Design review of a minibinder against a Streptomyces deazaflavin-dependent oxidoreductase

The target is a deazaflavin-dependent oxidoreductase of the nitroreductase family, from Streptomyces, and the binder is a helical miniprotein of 93 residues.

Target sequence: MTAEQDGDRDGTAEVALSPADWVARQAELYESSGGTKGTTQLGVPCLLMDYVGRRSGTVRRTVLMYGRDGEDYLIVASNGGSDRPPLWYLNLQANPEVQLRVETERFGAVAATLPAEEKARVWPGLVELFPRYGEYQAGTERDIPVVRLTRT

Starting binder sequence: QNVDVKKLFNKENLTPDNIKEFLKQLKGLDITGKSEADLLEDIEELIQAFGYSLDLFEAIEKEAKKRGITDLDDIVDFFAEMALKYVKLALAQ

Folding the sequences together gives this model.
């Protein structure tokens, strides 16, 4: 319960929603409910991530499934098994500082791609959370990045 | 250069309903007050959200730059026209 809620009142003017209408609608429900609705996809918990668009410099908002590693959050740059990473991953490589909403909490975080040994450690738990990650990895030559979000 | 249309799509997303919905949302983008960079970022994200290759975005962006298309309405129209063209080419294979 902090002054940080000022950004939510200015949200549209300060944060660009996804052009894909189903993503935008879920993000709006998630944020407007204060993190009590719209918080899952396919039964998997999601977070909101506000990140800087690498082309525009505009803050953009998306919805991502996440896993946990201790106090940290894990997001998977699978892009549905595509051989190209998702755009949010490219944006995080350009600017790793983000704002997260995880259910009712909103806080800053820093993104870092896990090195291979650390990915190997957490991957089985991520596949248990969402088994299609295993299918996606099997279907591509790309080593799917796993990104750690550490609260700042 | 010629675009390898086989790499622009995967067959699971090359369906009439998916294409129709994509074009609807593309043509419905709100361009009010946006920069060209904002619009291109929106188009790029929309292409990926519908499961199409970013190679599709890159091919069309390259052609738009070559033709000097800079007006935001014209950019949207050009992306819609070219995406449909590439869909038709991919379906002909």
């Amino acid at each position: 319960m902090t002054a940080e809620q000022d950004g939510d009142r200015d949200g549209t003017a300060e944060v660009a929603l996804s052009p894909a209408d189903w993503v935008a609608r879920q993000a709006e429900l998630y944020e407007s409910s204060g993190g009590t609705k719209g918080t899952t996809q396919l039964g998997v918990p999601c977070l909101l991530m506000d990140y800087v668009g690498r082309r525009s410099g505009t803050v953009r908002r998306t919805v991502l499934m996440y896993g946990r590693d201790g106090e940290d959050y894990l997001i998977v740059a699978s892009n549905g098994g595509s051989d190209r990473p998702p755009l949010w991953y490219l944006n995080l490589q350009a600017n790793p500082e983000v704002q997260l909403r995880v259910e009712t909490e909103r806080f800053g975080a820093v993104a870092a791609t896990l090195p291979a040994e650390e990915k190997a450690r957490v991957w089985p738990g991520l596949v248990e959370l969402f088994p299609r990650y295993g299918e996606y990895q099997a279907g591509t030559e790309r080593d799917i990045p796993v990104v750690r979000l550490t609260r700042t | 250069q010629n675009v390898d249309v086989k790499k622009l799509f995967n067959k699971e997303n090359l369906t009439p309903d998916n294409i129709k919905e994509f074009l609807k949302q593309l043509k419905g983008l709100d361009i009010t007050g946006k920069s060209e960079a904002d619009l291109l970022e929106d188009i790029e994200e929309l292409i990926q959200a519908f499961g199409y290759s970013l190679d599709l975005f890159e091919a069309i962006e390259k052609e738009a730059k070559k033709r000097g298309i800079t007006d935001l309405d014209d950019i949207v129209d050009f992306f819609a026209e070219m995406a449909l063209k590439y869909v038709k080419l991919a379906l002909a294979q």

The site is built largely from loops, with some helix and strand around them. One part of the target runs from Ser18 through Pro19, Ala20 and Asp21 to Trp22. Another holds Tyr51, Gly53, Arg54, Arg55, Ser56, Thr58 and Arg60, and a third comprises Asn79, Arg84, Pro85, Pro86 and Leu87. The starting binder faces this surface mainly with its second and third helices.

All structures and outcomes here reflect a computed view of the interface, and none comes from the laboratory. Each design is made from, and compared with, the best one so far, called the current lead. Mutations always refer to the binder.

The first design carries Glu45Leu, which, with the starting binder as the baseline, sharply lowers predicted affinity for the target. Binder Glu45, on the second helix, forms a salt bridge with target Arg60, hydrogen-bonds to Ser18 and rests against Ser18 and Pro19. With leucine there, the binder cannot be placed reliably. Leucine offers neither a charge nor a hydrogen-bonding side chain, so the loss of those polar contacts is the likely cause.

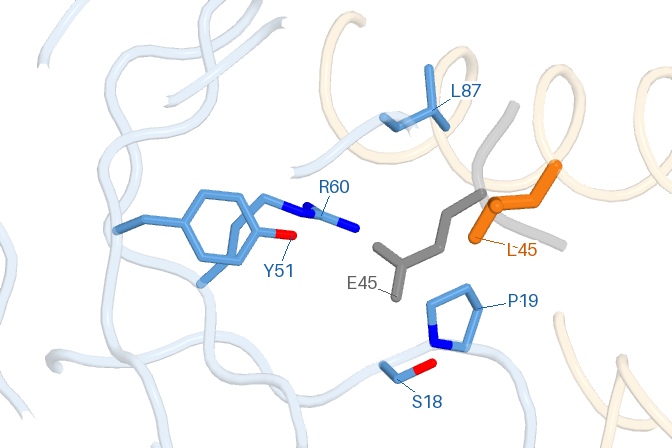
Glu45Leu is laid onto the earlier design's pose, with the old side chain in gray, the new one in orange, and target Ser18, Pro19, Tyr51, Arg60 and Leu87 in blue. Throughout, dashed lines are the polar contacts of just the one model drawn; the text goes by what most predictions agree on, which may be fewer bonds.

The next design combines Pro16Ala and Gln48Glu, and modeling suggests that the binder loses much of its affinity. Position 16, on the first helix, has no stable contact with the target before or after. Binder Gln48, on the second helix, lies against target Asn79, Pro86 and Leu87 and hydrogen-bonds to the backbone of Pro85 and Leu87. Glutamate gives up the Asn79 and Pro85 contacts, consistent with losing the amide's hydrogen-bond donor. Farther along the helix, binder Asp38 loses its hydrogen bonds to target Ser56 and Thr58, and binder Ala37 leaves target Arg55. The decline cannot be assigned to either mutation alone.

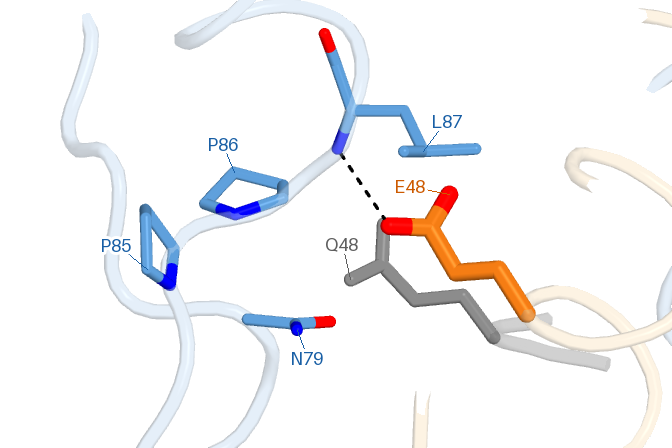
Gln48Glu is shown with target Asn79, Pro85, Pro86 and Leu87.

Predicted binding with Asp55Thr worsens greatly. Binder Asp55, on the third helix, forms a salt bridge with target Arg84, and threonine replaces it with a hydrogen bond to the same residue. A neutral hydroxyl appears to be a poor substitute for a negative charge beside this arginine.

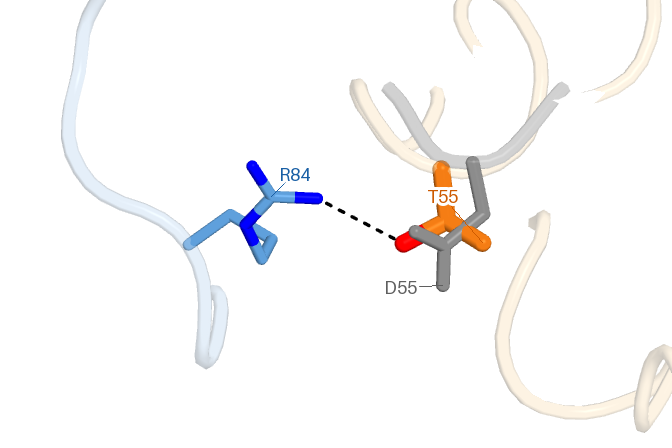
Asp55Thr is shown beside target Arg84.

Against the current lead, Glu44Asp lowers predicted affinity by a wide margin. Binder Glu44, on the second helix, makes salt bridges with target Arg54 and Arg55 and touches Leu87. Aspartate keeps only the Leu87 contact, probably because it holds the same charge on a side chain one carbon shorter. The interface also shifts: binder Gln48 loses target Asn79 and Pro85, and binder Leu54 loses target Leu87. A new hydrogen bond from binder Asn10 to the backbone of target Gly80, and new packing of binder Asp55 against target Arg84, do not make up the difference.

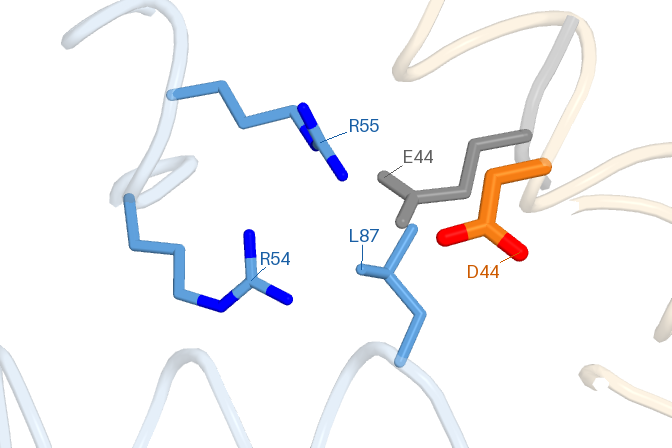
Glu44Asp is shown with target Arg54, Arg55 and Leu87.

Modeling suggests that, with Glu41Leu, the binder loses a great deal of affinity. Binder Glu41, on the second helix, sits against target Gly53, Arg55 and Arg60. It hydrogen-bonds to Ser56 and to the backbone of Arg54 and Arg55, and forms a salt bridge with Arg60. The leucine variant yields no dependable bound arrangement. This target loop looks like a cradle for a carboxylate, and a hydrocarbon would leave its donors without a partner.

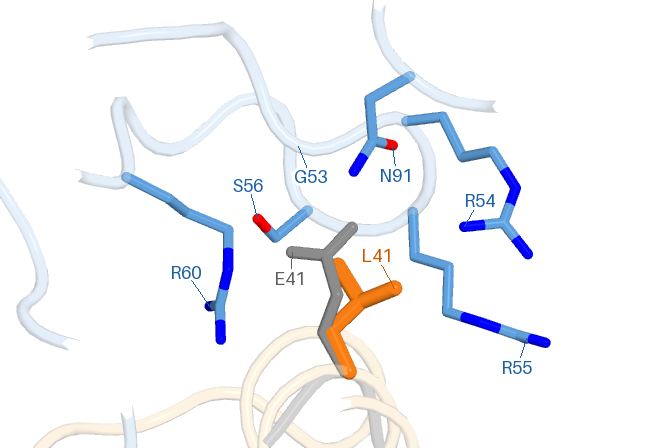
Glu41Leu is overlaid on the earlier pose among target Gly53, Arg54, Arg55, Ser56 and Arg60.

With Asp38Asn and Glu41Ala together, computed binding is far worse. Binder Asp38, a turn before Glu41, hydrogen-bonds to target Ser56 and Thr58 in the current lead. The variant's position on the target is uncertain, so its contacts cannot be read. Asparagine could in principle still hydrogen-bond, whereas alanine cannot replace the polar contacts of Glu41. That makes Glu41Ala the likelier cause, though this design does not separate the mutations.

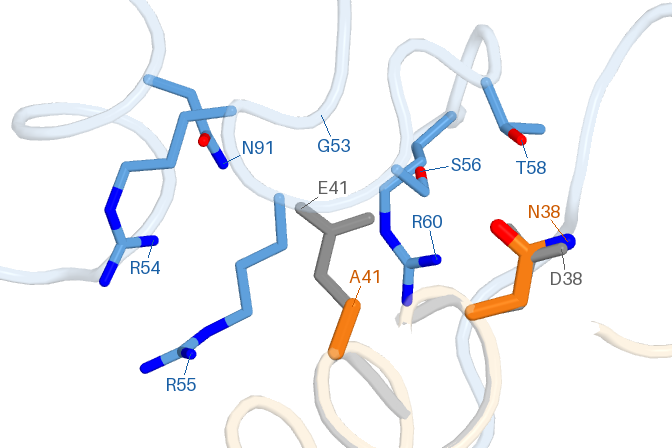
Glu41Ala and Asp38Asn are overlaid on the earlier pose near target Arg54, Arg55, Ser56, Thr58 and Arg60.

Relative to the current lead, Glu58Ile lowers predicted affinity. Binder Glu58, on the third helix, forms a salt bridge with target Arg84, which isoleucine only grazes. Losing the charge pair is a plausible explanation. The penalty is smaller than for Asp55Thr, although the two binder positions face the same arginine.

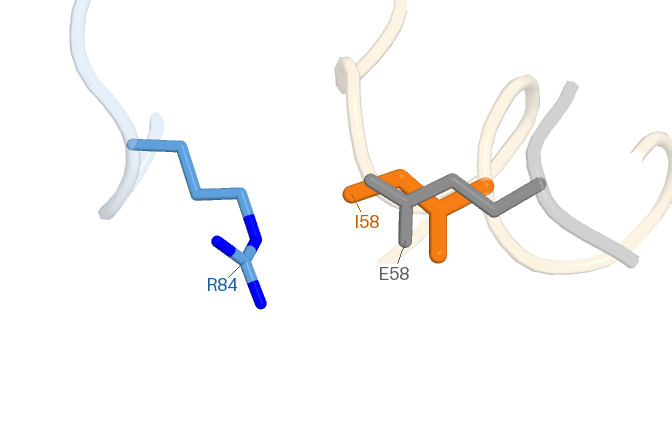
Glu58Ile is shown beside target Arg84.

The design with Glu44Gln and Glu61Gln is modeled as losing much of its affinity. In the current lead, binder Glu44 pairs with target Arg54 and Arg55, and binder Glu61 reaches that same Arg55 from the third helix. After the mutations, no convincing complex emerges. Glutamine has nearly the shape of glutamate without its charge, which suggests that charge matters at one or both positions.

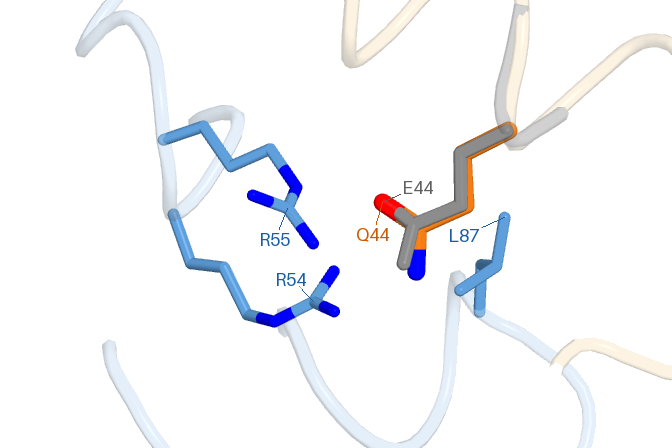
Glu44Gln is laid onto the earlier pose with target Arg54, Arg55 and Leu87.

Predicted binding with Glu44Val worsens sharply. The binder has no well-defined placement, and a short, branched hydrocarbon could not keep the salt bridges to target Arg54 and Arg55 in any case. Valine might seem a match for the neighboring target Leu87, but this result and Glu44Asp together suggest that the position needs both reach and negative charge.

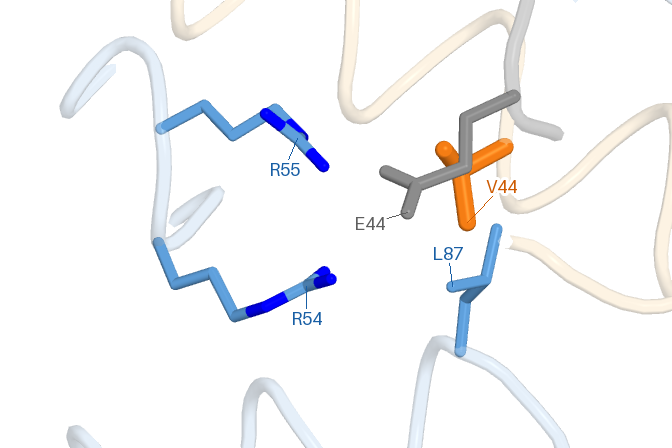
Glu44Val is laid onto the earlier pose with target Arg54, Arg55 and Leu87.

With the current lead as the baseline, the pair Phe50Ile and Phe57Tyr greatly lowers expected affinity. Binder Phe50, on the second helix, rests on target Trp22, while binder Phe57, on the third, lies against target Arg55. The double mutant cannot be positioned with confidence. Isoleucine removes an aromatic ring from beside the tryptophan, and tyrosine adds a hydroxyl that may be hard to accommodate, so either or both could be responsible.

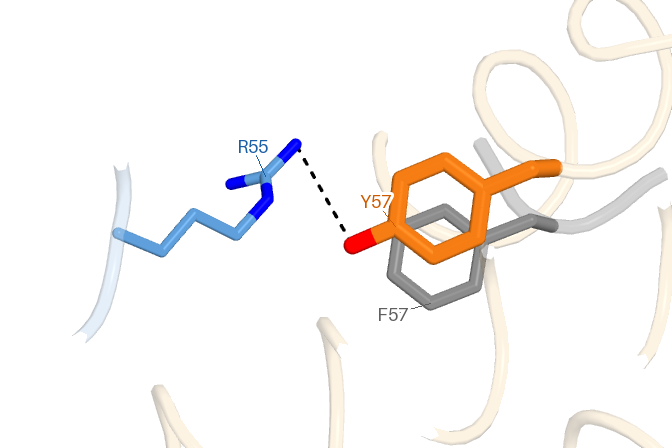
Phe57Tyr is shown beside target Arg55.

Modeling suggests that, with Glu45Phe and Glu61Tyr, the binder suffers a large loss of affinity. Aromatic rings replace the acids that paired with target Arg60 and Arg55, respectively, and the resulting complex is too uncertain to describe. Phenylalanine also cannot supply the hydrogen bond to target Ser18. The result agrees with Glu45Leu, although a contribution from Glu61Tyr cannot be excluded.

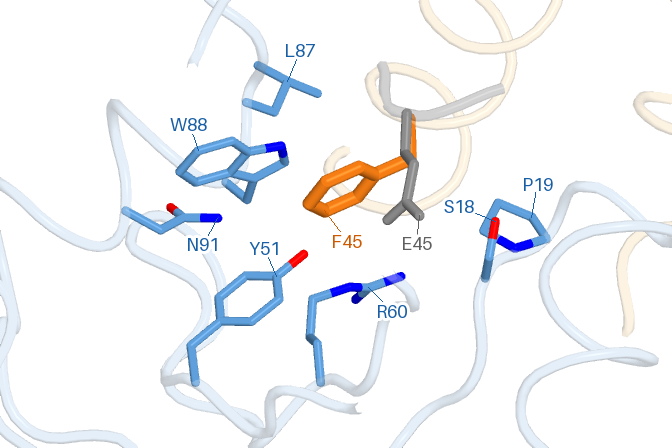
Glu45Phe is shown among target residues including Ser18, Pro19, Tyr51, Arg60 and Leu87.

Predicted binding with Glu61Phe holds at about the same level. The salt bridge from binder Glu61 to target Arg55 disappears and phenylalanine finds no lasting contact, while binder Glu12 gains a salt bridge with target Arg132. Either the original pair contributes little, perhaps because binder Glu44 also serves that arginine, or the new one offsets its loss. The mutation is not carried forward, and the starting binder remains the current lead.

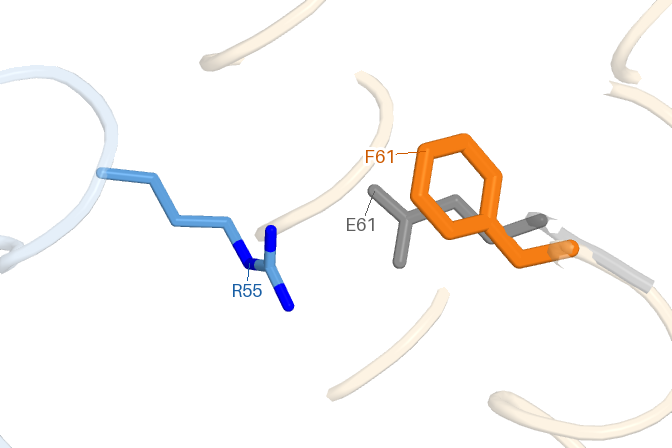
Glu61Phe is shown beside target Arg55.

Compared with the current lead, Phe57Leu markedly lowers predicted affinity. The ring of binder Phe57 lies against target Arg55, whereas leucine scarcely reaches it. Binder Leu40 and Glu44 pick up packing against that arginine without rescuing the design. A broad aromatic face suits an arginine side chain, and hydrophobic character alone appears insufficient here.

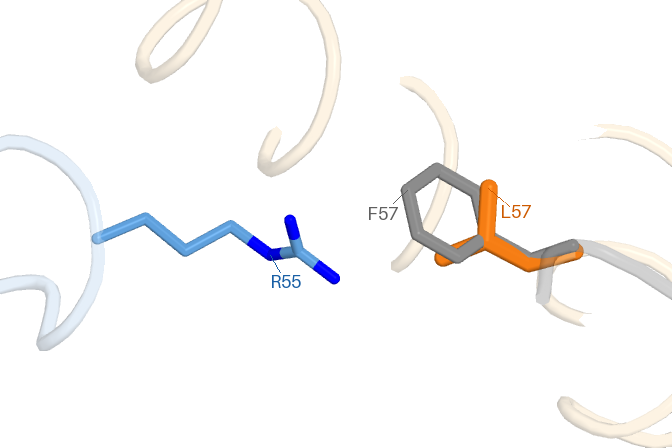
Phe57Leu is shown beside target Arg55.

Modeling suggests that, with Asp38Glu, the binder gains affinity for the target. Binder Asp38 hydrogen-bonds to target Ser56 and Thr58, and glutamate packs against those residues instead. The longer side chain may fit this edge of the site more comfortably while keeping its charge near the target's arginines, but the contacts alone do not clearly explain the gain. This design becomes the current lead, and Glu38 is carried forward.

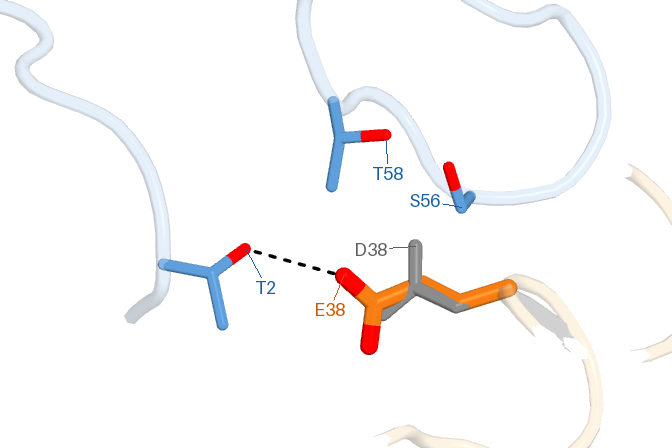
Asp38Glu is shown with target Thr2, Ser56 and Thr58.

Computed binding with Glu41Ser, made on this new lead, worsens greatly. In the lead, binder Glu41 keeps its earlier contacts and also packs against target Ser56 and bonds to its backbone. Serine manages only to touch target Arg55 and hydrogen-bond to Arg60. Elsewhere, binder Gln25 and Ala37 lose packing against target Asp21 and Ser56, respectively, and binder Glu45 loses its bond to target Ser18 while gaining contact with Leu87. Serine is polar, but it seems too short to engage the loop backbone and has no charge for the salt bridge.

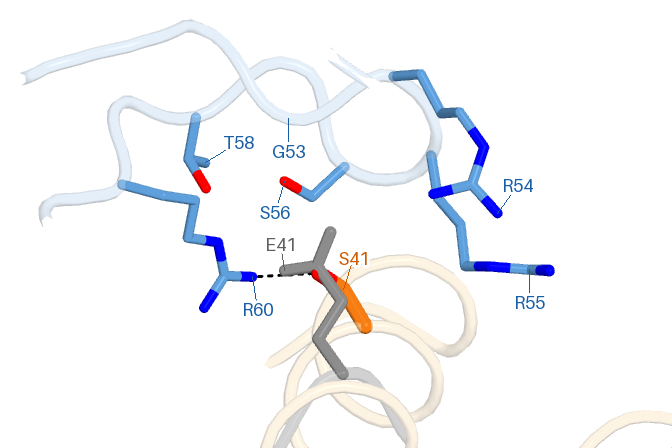
Glu41Ser is shown with target Gly53, Arg54, Arg55, Ser56, Thr58 and Arg60.

Against the current lead, Leu54Asn lowers predicted affinity steeply. Binder Leu54, on the third helix, nestles against target Arg84 and Leu87, while asparagine makes no persistent contact. Binder Gln48 also loses its hydrogen bond to the backbone of target Pro85, and binder Glu58 loses its salt bridge with target Arg84. The leucine's nonpolar packing may help hold these neighboring polar contacts in place.

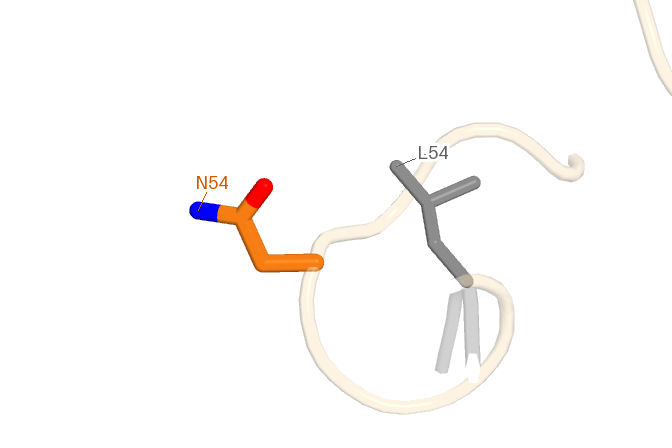
Leu54Asn is shown with the old binder laid onto the new pose and no target residue close enough to draw.

Modeling suggests that, with Gln48Glu and Glu81Lys together, the binder gains affinity. As before, binder Glu48 keeps its packing against target Pro86 and Leu87 and its bond to the Leu87 backbone, but gives up Asn79 and Pro85. Binder position 81, on the fourth helix, has no stable target contact with either side chain, and binder Glu44 gains packing against target Arg55. The earlier design containing Gln48Glu fared far worse with the same local contacts, so those contacts do not explain the difference. It could come from Lys81, from retaining Pro16 or from the Glu38 background. Both mutations are kept, and neither can be credited alone.

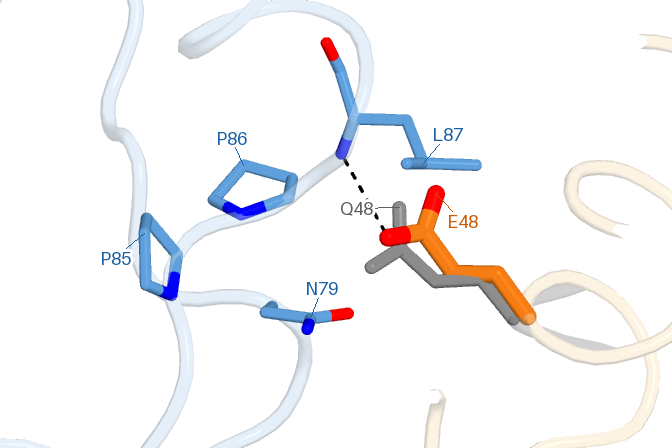
Gln48Glu is shown with target Asn79, Pro85, Pro86 and Leu87.

That design is the best overall, carrying Asp38Glu, Gln48Glu and Glu81Lys. Its interface is modeled with confidence, and its predicted binding is far better than that of the starting binder.

Final binder sequence: QNVDVKKLFNKENLTPDNIKEFLKQLKGLDITGKSEAELLEDIEELIEAFGYSLDLFEAIEKEAKKRGITDLDDIVDFFAKMALKYVKLALAQ

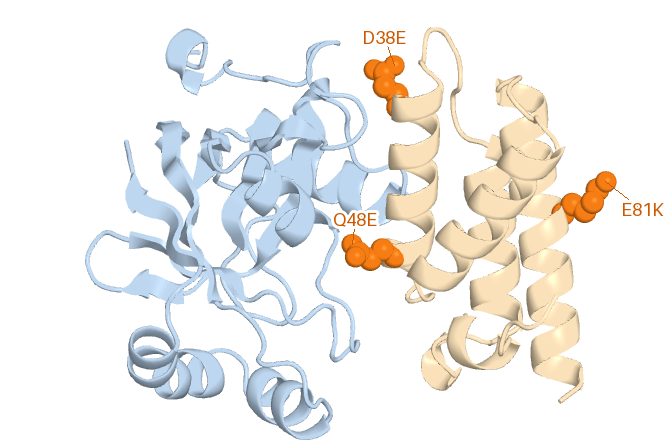
The whole final complex has the target in pale blue and the binder in pale orange, with the side chains from Asp38Glu, Gln48Glu and Glu81Lys as orange spheres.

For this target, the predictions favor an acidic binder face whose side chains are long enough to reach the arginines. On the binder's second helix, they favor Glu41 for the target's Arg54 to Ser56 loop and Arg60, Glu44 for target Arg54 and Arg55, and Glu45 for target Arg60. On the third helix, Asp55 and, less critically, Glu58 supply negative charge for target Arg84. These charges are supported by nonpolar packing from binder Leu54 against target Leu87, and by the ring of binder Phe57 against target Arg55. Binder Phe50 on target Trp22 is worth retaining, though it was never changed alone.

Around that core, the predictions prefer glutamate to aspartate at binder position 38 and tolerate phenylalanine at 61. They support Glu48 only in the company of Glu38 and Lys81. The changes they disfavor are hydrophobic replacements for the central glutamates, shorter side chains at 41 or 44 even when polar or acidic, loss of charge at 55 or 58, asparagine at 54 and leucine in place of the ring at 57.